# Fitting a nanobody to the strands of a DUF6801 domain

A surface built from β-strands offers mostly shallow footholds. On this DUF6801 domain-containing protein from Thermomonosporaceae, greasy side chains lay among serines and threonines, with charged residues nearby, so a binder had to cover nonpolar patches without stranding polar groups. All structures and binding effects here were computed, not measured, and may be mistaken.

Target sequence: MKSVIKYAAFVMAATAALTGTVAVPAQAATVNKVLTYSCSFGLFPNLSNENALISFAGTFDDTAQVNVGTTPVDITTALSFFQSTATGLAAAGVSSIQIDGSIRLNVTQPNGTTVPLYLSHSFPQRPVSSGTIFSMTDDTRLISLYFRSAGTAEYRLSNLAFTATLKNSSGATLGTSEVTCTVKPNQDNLVTTTVVS

Starting nanobody: QVQLQESGGGLVQAGGSLRLSCAASGNLPNVIAEGWYRQAPGKERELVAGIPFRRYIYYADSVKGRFTISRDNAKNTVYLQMNSLKPEDTAVYYCAVTIRGPGRGGQAEDYWGQGTQVTVSS

Modelled complex:
Amino acid sequence: MKSVIKYAAFVMAATAALTGTVAVPAQAATVNKVLTYSCSFGLFPNLSNENALISFAGTFDDTAQVNVGTTPVDITTALSFFQSTATGLAAAGVSSIQIDGSIRLNVTQPNGTTVPLYLSHSFPQRPVSSGTIFSMTDDTRLISLYFRSAGTAEYRLSNLAFTATLKNSSGATLGTSEVTCTVKPNQDNLVTTTVVS
Amino acid sequence: QVQLQESGGGLVQAGGSLRLSCAASGNLPNVIAEGWYRQAPGKERELVAGIPFRRYIYYADSVKGRFTISRDNAKNTVYLQMNSLKPEDTAVYYCAVTIRGPGRGGQAEDYWGQGTQVTVSS
Repeated sequence: MKSVIKYAAFVMAATAALTGTVAVPAQAATVNKVLTYSCSFGLFPNLSNENALISFAGTFDDTAQVNVGTTPVDITTALSFFQSTATGLAAAGVSSIQIDGSIRLNVTQPNGTTVPLYLSHSFPQRPVSSGTIFSMTDDTRLISLYFRSAGTAEYRLSNLAFTATLKNSSGATLGTSEVTCTVKPNQDNLVTTTVVS
Repeated sequence: QVQLQESGGGLVQAGGSLRLSCAASGNLPNVIAEGWYRQAPGKERELVAGIPFRRYIYYADSVKGRFTISRDNAKNTVYLQMNSLKPEDTAVYYCAVTIRGPGRGGQAEDYWGQGTQVTVSS
């Protein structure tokens, strides 16, 4: 376990005094959370309640120390849309799509306070064909977090807020659409926990 | 270069079963999604079953409960077990994979097999 770099991940005041102890190695768990979402494309009213999948993968500390920054997390996110979405986009003349925006990660701190983090994503342009699933990936980074109280920190995925850039078969931009997604019901959106001591 | 080869198609009577196989050459690094598609004459290609992220299993409503998709990691092979076949299942069946390109936010690329014919007689 490597020492984590101390950053203020939330707009936190610098702590005045840390003990002089040697950093304790953090144990970490590799997680890959998969959730289904319901998405609506603002430009296309008939593309509402479209199914999508998110895979959200990274290695998170199992434990952390009060006022000691967590290990930054390299996150790989995969996004898939299904055949009804691809068919609807293709019927509107869309041949490729780029998706940019954020994934909301809610961090419930040991003191019970929840702070949203917005993880920026840019999924590169890729082809869309009628009747197919289309999938894309991006890598992002969750910076070190500092917890001011002992207890359990919880990480939960929440809404997606994207903009789709739409192009036709000649590569000309047709326009942009908001893509807003919510976690579908009857799922556990907990990614992982970190025990802070 | 990823190459995919389907096998296991053929002629079967209604109510029968077939098992399709899709073998990939070499290792498949950075696979995002795997799936089986079909295309009947005069129709568009449609997704039948998929394993996005090699963990989530999806079935089209028309095949749910009758078809099962699975994967053998050691053989780099994806299977489609098709039970209770109906004449409406007659189509060319294709396997496909989506692979993430190298680098941050690598661009996704789709690879397709050549297809295997499934014909279900009444």

Numbering ran sequentially along each chain, not by an antibody scheme. Each candidate was made from, and compared with, the best design so far, called the parent sequence. Mutations were always in the nanobody.

## 1. Position 53

The first candidate changed phenylalanine 53 to glycine in CDR2. The ring had rested on target Leu53, Ile54, Ser55, Ala78, Leu79 and Ser80. Predicted binding was weaker, and the parent stayed. Glycine only grazed the serines, and the nanobody's Pro52 lost target Leu53, probably because the ring had supported this whole patch.

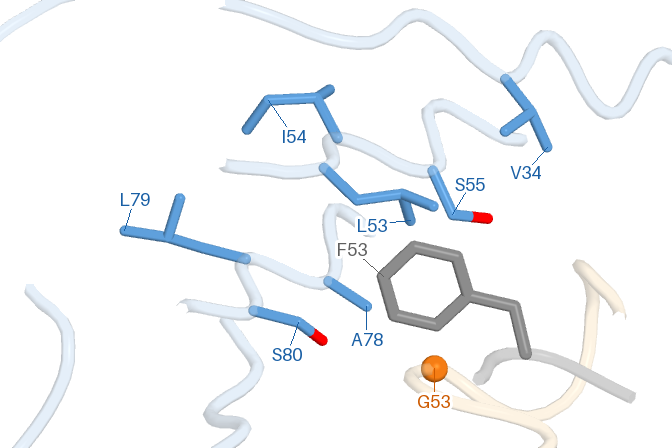
Phenylalanine 53 (gray) to glycine (orange), with target residues including Leu53, Ala78 and Ser80 in blue. In every panel, a dashed line is a polar contact in that particular model; some don't hold up in repeat predictions, and the text doesn't count them.

## 2. Position 33

In CDR1, alanine 33, which scarcely reached target Ser135, went to valine. Computed binding went up sharply, making this the parent sequence. Valine packed against target Ile133, and the nanobody's Gly106 backbone gained a hydrogen bond to target Thr137. The branched side chain likely filled nonpolar space that a methyl group could not.

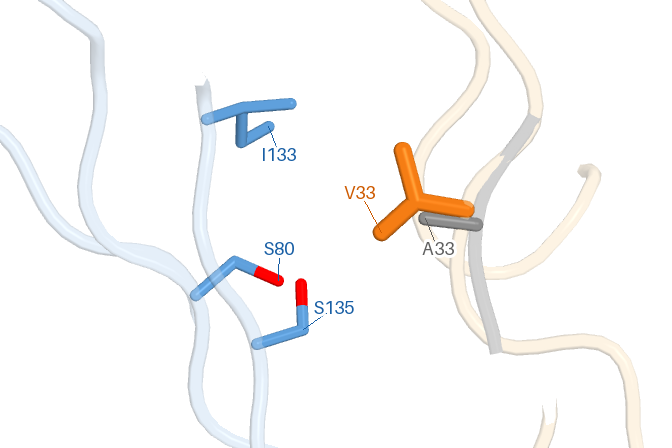
Alanine 33 to valine, near target Ser80, Ile133 and Ser135.

## 3. Positions 55, 106 and 107

This candidate combined arginine 55 to glutamate, glycine 106 to arginine and glutamine 107 to tryptophan. Arg55 had touched target Asn32 and Val34, hydrogen-bonding to the former's backbone. In CDR3, Gly106 had bonded to target Thr137, and Gln107 had met Pro124 and bonded to the Gln125 backbone.

The combination was expected to hurt and was dropped. Arg106 kept its bond and added packing, but Glu55 retained only Val34 and Trp107 made glancing contact. The lost backbone bonds may have contributed, though no mutation was isolated.

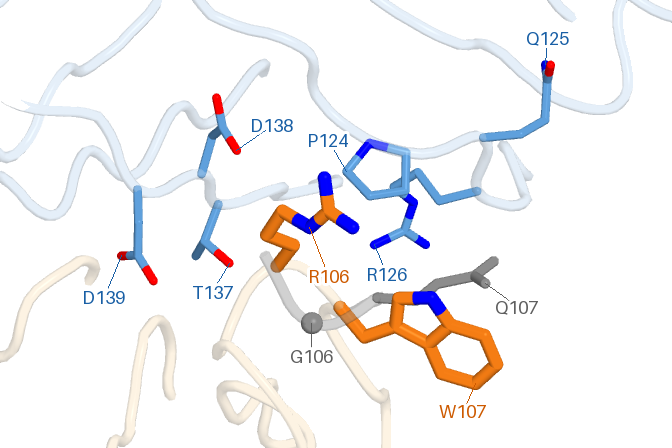
Glycine 106 to arginine and glutamine 107 to tryptophan, near target Pro124, Gln125 and Thr137.

## 4. Position 110

Aspartate 110 to tyrosine replaced the CDR3 residue that formed a salt bridge with target Arg126. By the model, this candidate was far less likely to bind, so it was discarded. No reliable pose emerged; losing the charge pair, or adding a bulky ring, could have been responsible.

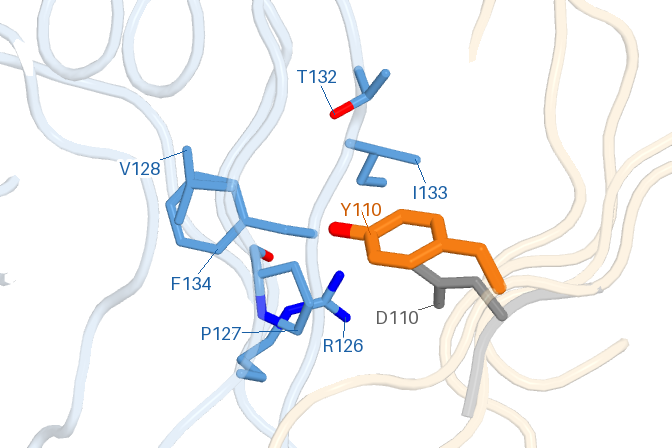
Aspartate 110 to tyrosine, laid onto the parent's pose near target Arg126 and Thr132.

## 5. Position 53

Next came phenylalanine 53 to leucine, where the ring spanned target Val34, Leu53, Ile54, Ser55, Ala78 and Ser80. Predicted binding was much weaker, leaving the parent unchanged. Leucine lost Ile54, Ala78 and Ser80, and framework Leu47 lost a backbone bond to target Gly131. Greasiness apparently could not substitute for a broad, flat ring.

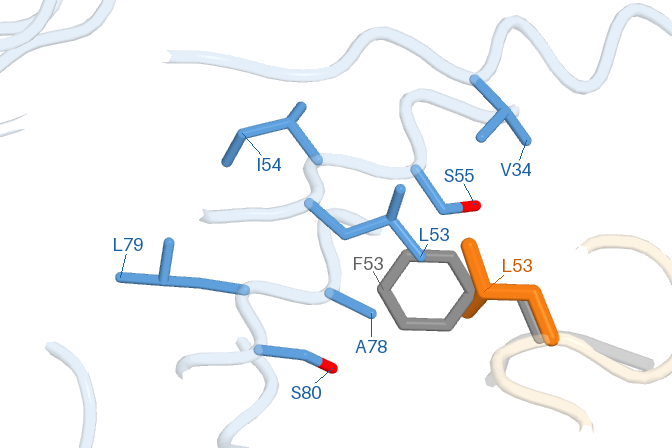
Leucine replacing phenylalanine 53, beside target Leu53, Ser55, Ala78 and Ser80.

## 6. Position 105

Glycine 105 to arginine altered a CDR3 residue that brushed target Thr137, Asp138 and Asp139. Computed binding barely moved, and the parent was kept. Arginine merely skimmed target Ser122, Phe123 and Pro124, while the hydrogen bond to Thr137 passed from the nanobody's Gly106 to Arg100, perhaps an even trade.

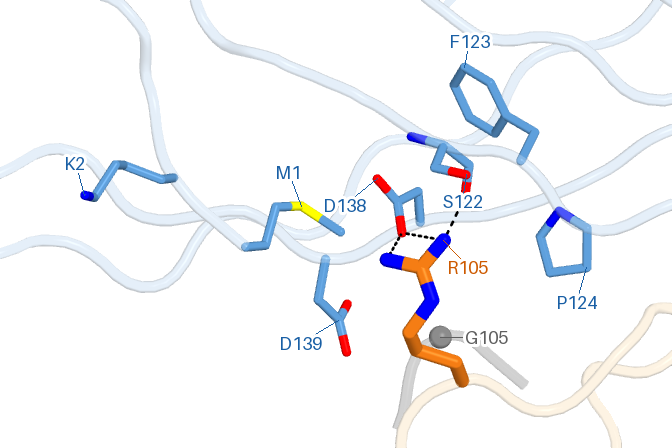
Glycine 105 to arginine, near target Ser122, Pro124 and Asp138.

## 7. Position 56

Tyrosine 56 to phenylalanine removed the hydroxyl from a CDR2 ring lying on target Thr36 and Leu53. The candidate was predicted to bind more weakly and was set aside. The ring exchanged Thr36 for Val34, and the nanobody's Gln107 lost its bond to target Gln125. The hydroxyl may have suited the polar threonine, although no hydrogen bond was seen there.

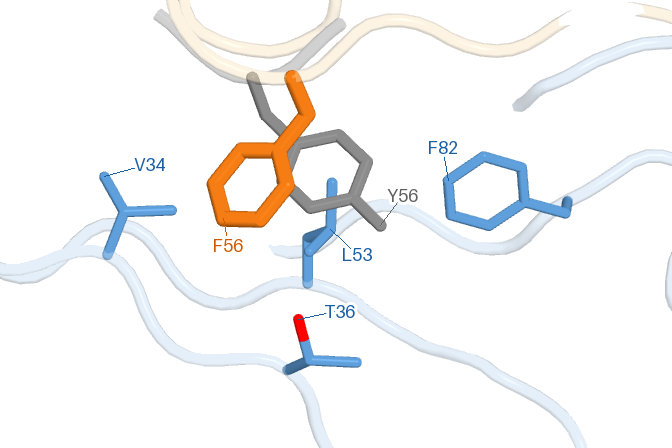
Tyrosine 56 to phenylalanine, beside target Val34, Thr36 and Leu53.

## 8. Positions 32, 105 and 107

Here isoleucine 32 went to proline, glycine 105 to arginine and glutamine 107 to leucine. Ile32, in CDR1, had packed on target Thr137, Gly105 had grazed Thr137 through Asp139, and Gln107 had engaged Pro124 and Gln125.

Computed binding fell steeply, with no trustworthy pose, and the parent stood. Since Arg105 alone had been neutral, suspicion fell on proline's backbone constraint or leucine's inability to hydrogen-bond through its side chain.

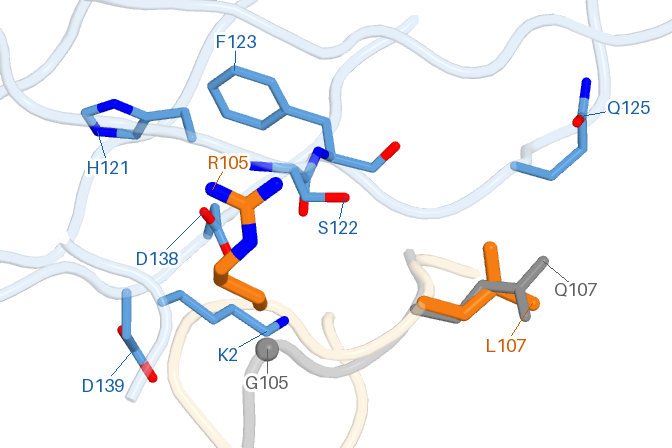
Glycine 105 to arginine and glutamine 107 to leucine, laid onto the parent's pose near target Ser122, Gln125 and Asp138.

## 9. Position 105

Glycine 105 to alanine added a methyl group where the loop passed lightly over target Thr137 through Asp139. Predicted binding was essentially unchanged, so glycine remained. Alanine only brushed target Pro124 and Asp138, presumably burying too little to matter.

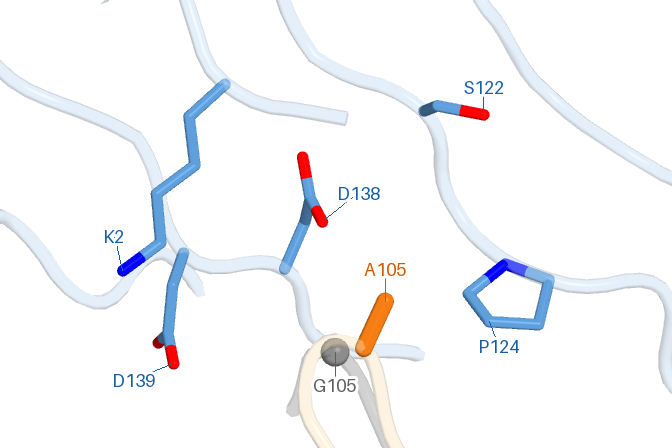
Glycine 105 to alanine, near target Pro124 and Asp138.

## 10. Position 58

In CDR2, tyrosine 58 went to glutamate. The tyrosine had packed against target Phe82 and Gln83, hydrogen-bonding to the latter. This candidate was predicted to bind more tightly and became the parent sequence.

Glutamate preserved those contacts. Elsewhere, the nanobody's Ala108 gained packing on target Met136 and a backbone bond to Thr137, while Gln107 lost its Gln125 bond. A carboxylate can be a good partner for an amide, but the contacts did not clearly explain the gain.

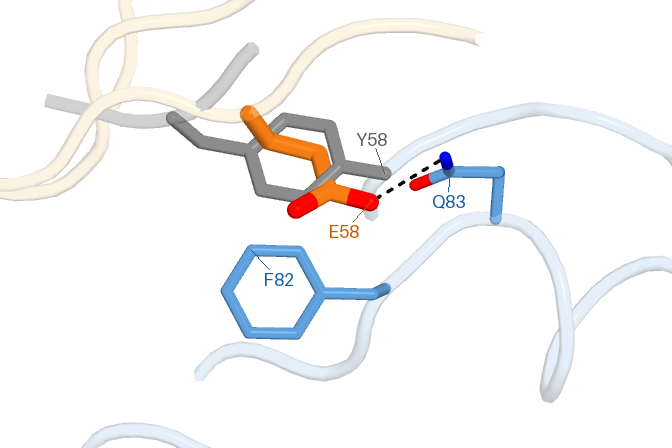
Tyrosine 58 to glutamate, beside target Phe82 and Gln83.

## 11. Positions 53, 56 and 105

Phenylalanine 53 to leucine came with tyrosine 56 to glycine and glycine 105 to lysine. Both rings had touched target Val34 and Leu53, with Phe53 extending to Ala78 and Ser80; Gly105's backbone had bonded to target Asp139.

Predicted binding was far weaker, and all were rejected. The pose shifted, leucine covered less, and Gly56 hardly reached the target. Lys105 paired with target Asp138 and bonded to the Ser122 backbone, seemingly too little to offset losing both rings.

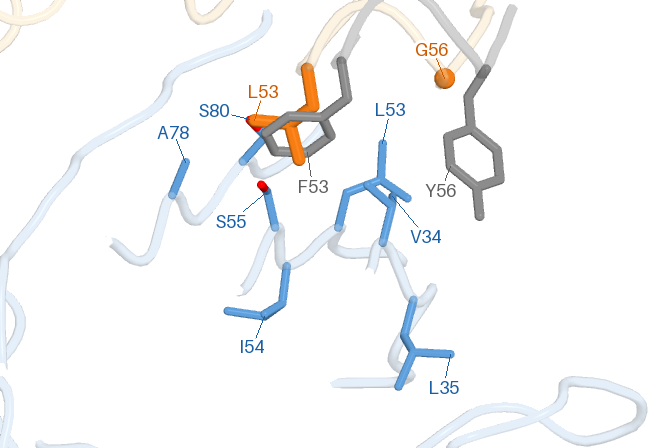
Phenylalanine 53 to leucine and tyrosine 56 to glycine, near target Val34, Leu53 and Ser55.

## 12. Position 32

Isoleucine 32 to leucine reshaped a side chain now only skirting target Ala78, Ser80, Ser135 and Thr137. The model rated binding about equally likely, and the parent was retained. Leucine settled on Thr137, but the nanobody's Ala108 lost Met136 and Thr137, possibly cancelling any benefit.

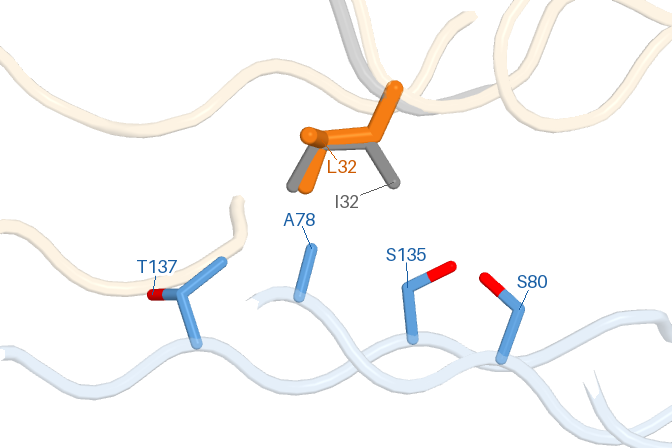
Isoleucine 32 to leucine, near target Ser135 and Thr137.

## 13. Positions 32, 100 and 104

This candidate changed isoleucine 32 to aspartate, arginine 100 to lysine and arginine 104 to serine. Ile32 had made only light contacts. In CDR3, Arg100 had lain on target Thr76 and Thr137 and formed a salt bridge with Asp139, while Arg104 had no consistent partner.

Computed binding dropped heavily, and the candidate was abandoned without a dependable pose. Burying an acid or shortening the residue paired with Asp139 was a plausible cause, but neither was tested alone.

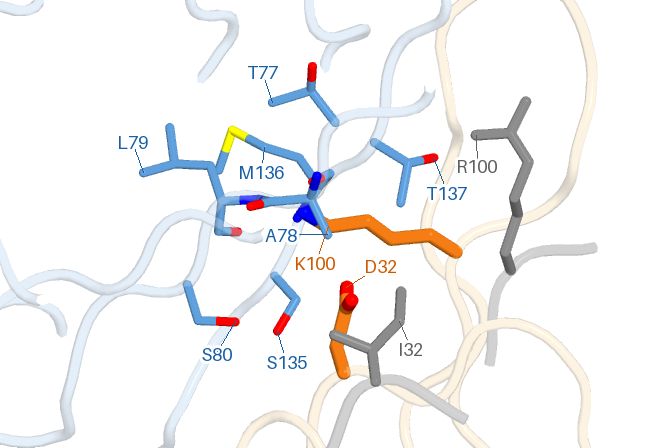
Arginine 100 to lysine and isoleucine 32 to aspartate, laid onto the parent's pose near target Ala78, Ser135 and Thr137.

## 14. Positions 33, 55 and 105

Valine 33 to methionine accompanied arginine 55 to isoleucine and glycine 105 to arginine. The old residues had contacted target Ile133, Val34 and the Asp139 region, respectively, the last through Gly105's backbone.

Together they were expected neither to help nor to hurt, and none was kept. Methionine held Ile133, isoleucine grazed Val34, and arginine paired with Asp138. The nanobody's Tyr56 and Ala108 gained contacts while Phe53, Glu58 and Gly106 lost some, suggesting a rough balance.

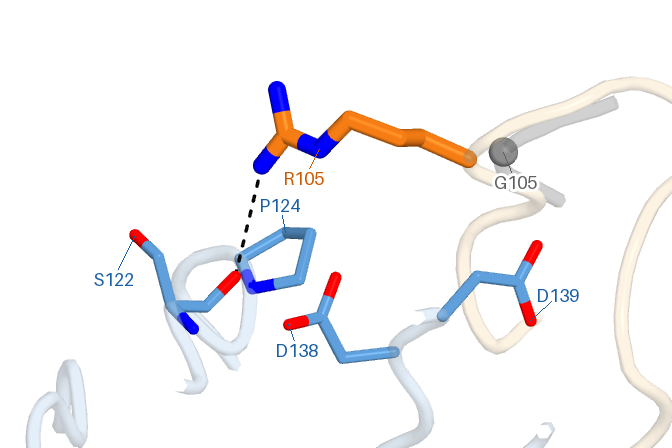
Glycine 105 to arginine, near target Asp138 and Asp139.

## 15. Positions 32, 55 and 108

Isoleucine 32 to leucine was joined by arginine 55 to valine and alanine 108 to valine. Ile32 had lightly touched target Ser135, Thr137 and their neighbors, Arg55 had packed on Val34, and Ala108 had engaged Met136 and Thr137.

Predicted binding was stronger, and all three entered the parent sequence. Leu32 packed on Ser135 and Thr137, Val55 kept Val34, and Val108 moved onto Arg126. Phe53 added target Leu79 and Tyr56 added Thr36 and Phe82, though some contacts were lost, including Gly105's bond. Better nonpolar fit was a reasonable explanation; Leu32 alone had been neutral, and neither valine was isolated.

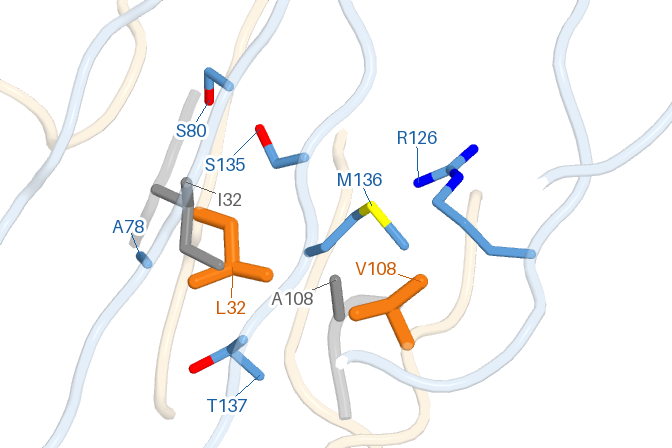
Isoleucine 32 to leucine and alanine 108 to valine, near target Arg126, Ser135 and Thr137.

## 16. Position 105

Glycine 105, now just brushing target Ser122, Pro124 and Thr137, went to isoleucine. Computed binding held level, so the parent stayed. Isoleucine packed on target Lys2 and Asp139, and the nanobody's Arg100 bonded to Thr137, but Gln107 lost Pro124. The loop appeared to swap contacts without net benefit.

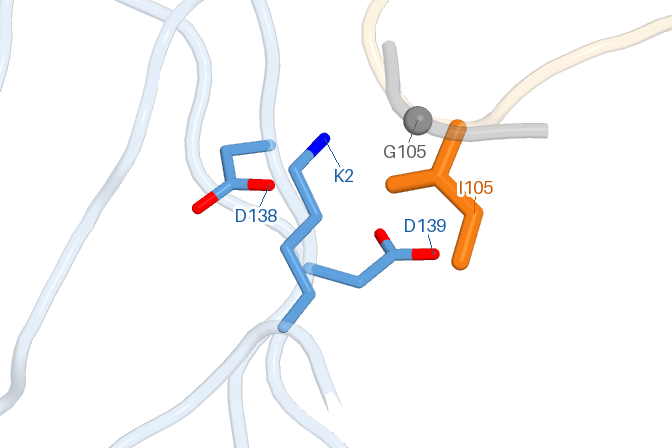
Glycine 105 to isoleucine, beside target Lys2, Asp138 and Asp139.

## 17. Positions 32, 53 and 55

This candidate carried leucine 32 to phenylalanine, phenylalanine 53 to histidine and valine 55 to isoleucine. Leu32 had packed on target Ser135 and Thr137, Phe53 on Leu53 through Ser55 and Ala78 through Ser80, and Val55 on Val34.

It was predicted to bind more weakly and was not kept. Histidine covered the same patch and hydrogen-bonded to Ser80, Phe32 traded Ser135 for Ala78, and Ile55 barely reached Val34. Burying a more polar ring may have been costly, but the mutations' effects could not be separated.

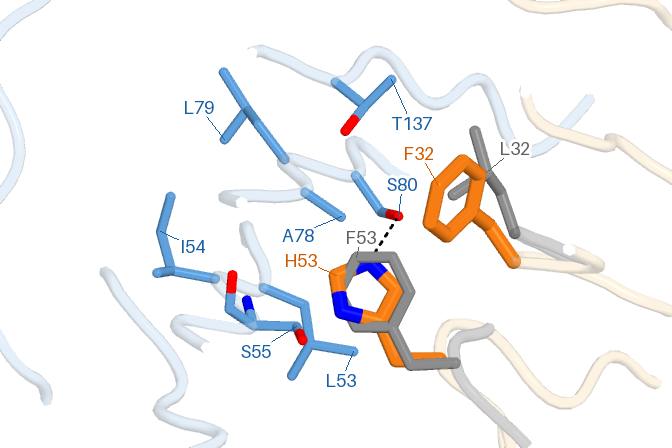
Phenylalanine 53 to histidine and leucine 32 to phenylalanine, near target Leu53, Ala78, Ser80 and Thr137.

## What the target wanted

Candidate 15 was the best overall, with a confidently modelled interface and far stronger predicted binding than the start. It carried Leu32, Val33, Val55, Glu58 and Val108.

Final sequence: QVQLQESGGGLVQAGGSLRLSCAASGNLPNVLVEGWYRQAPGKERELVAGIPFRVYIEYADSVKGRFTISRDNAKNTVYLQMNSLKPEDTAVYYCAVTIRGPGRGGQVEDYWGQGTQVTVSS

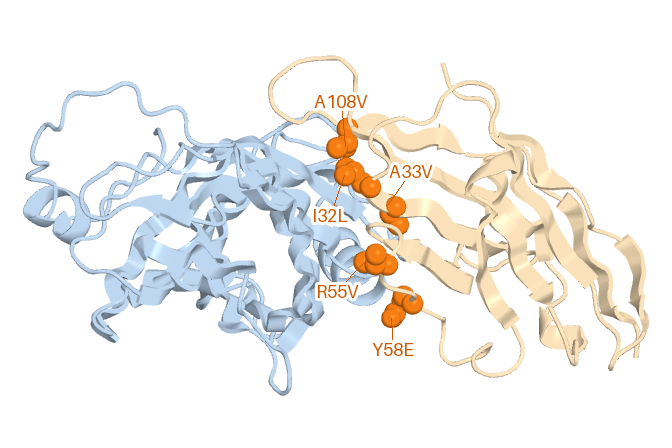
The final complex, with the target pale blue, the nanobody pale orange and side chains differing from the start as orange spheres.

The predictions favored phenylalanine at nanobody position 53, spread across the strands bearing target Leu53 and Ala78, and tyrosine at 56 beside target Thr36. They preferred valine to alanine at 33, against target Ile133, and glutamate to tyrosine at 58, against Gln83. Aliphatic residues at 32, 55 and 108 helped as a group.

The favored design also kept Asp110 paired with target Arg126 and Arg100 with target Asp139, the former with more direct support. Framework Tyr37, Leu47 and Trp112 held target Gly131 through Ile133 but were never varied.

The predictions argued against shrinking Phe53, removing Tyr56's hydroxyl or replacing Asp110 with tyrosine, and less certainly against proline or aspartate at 32. Position 105 tolerated small, greasy and charged side chains but rewarded none of those tried.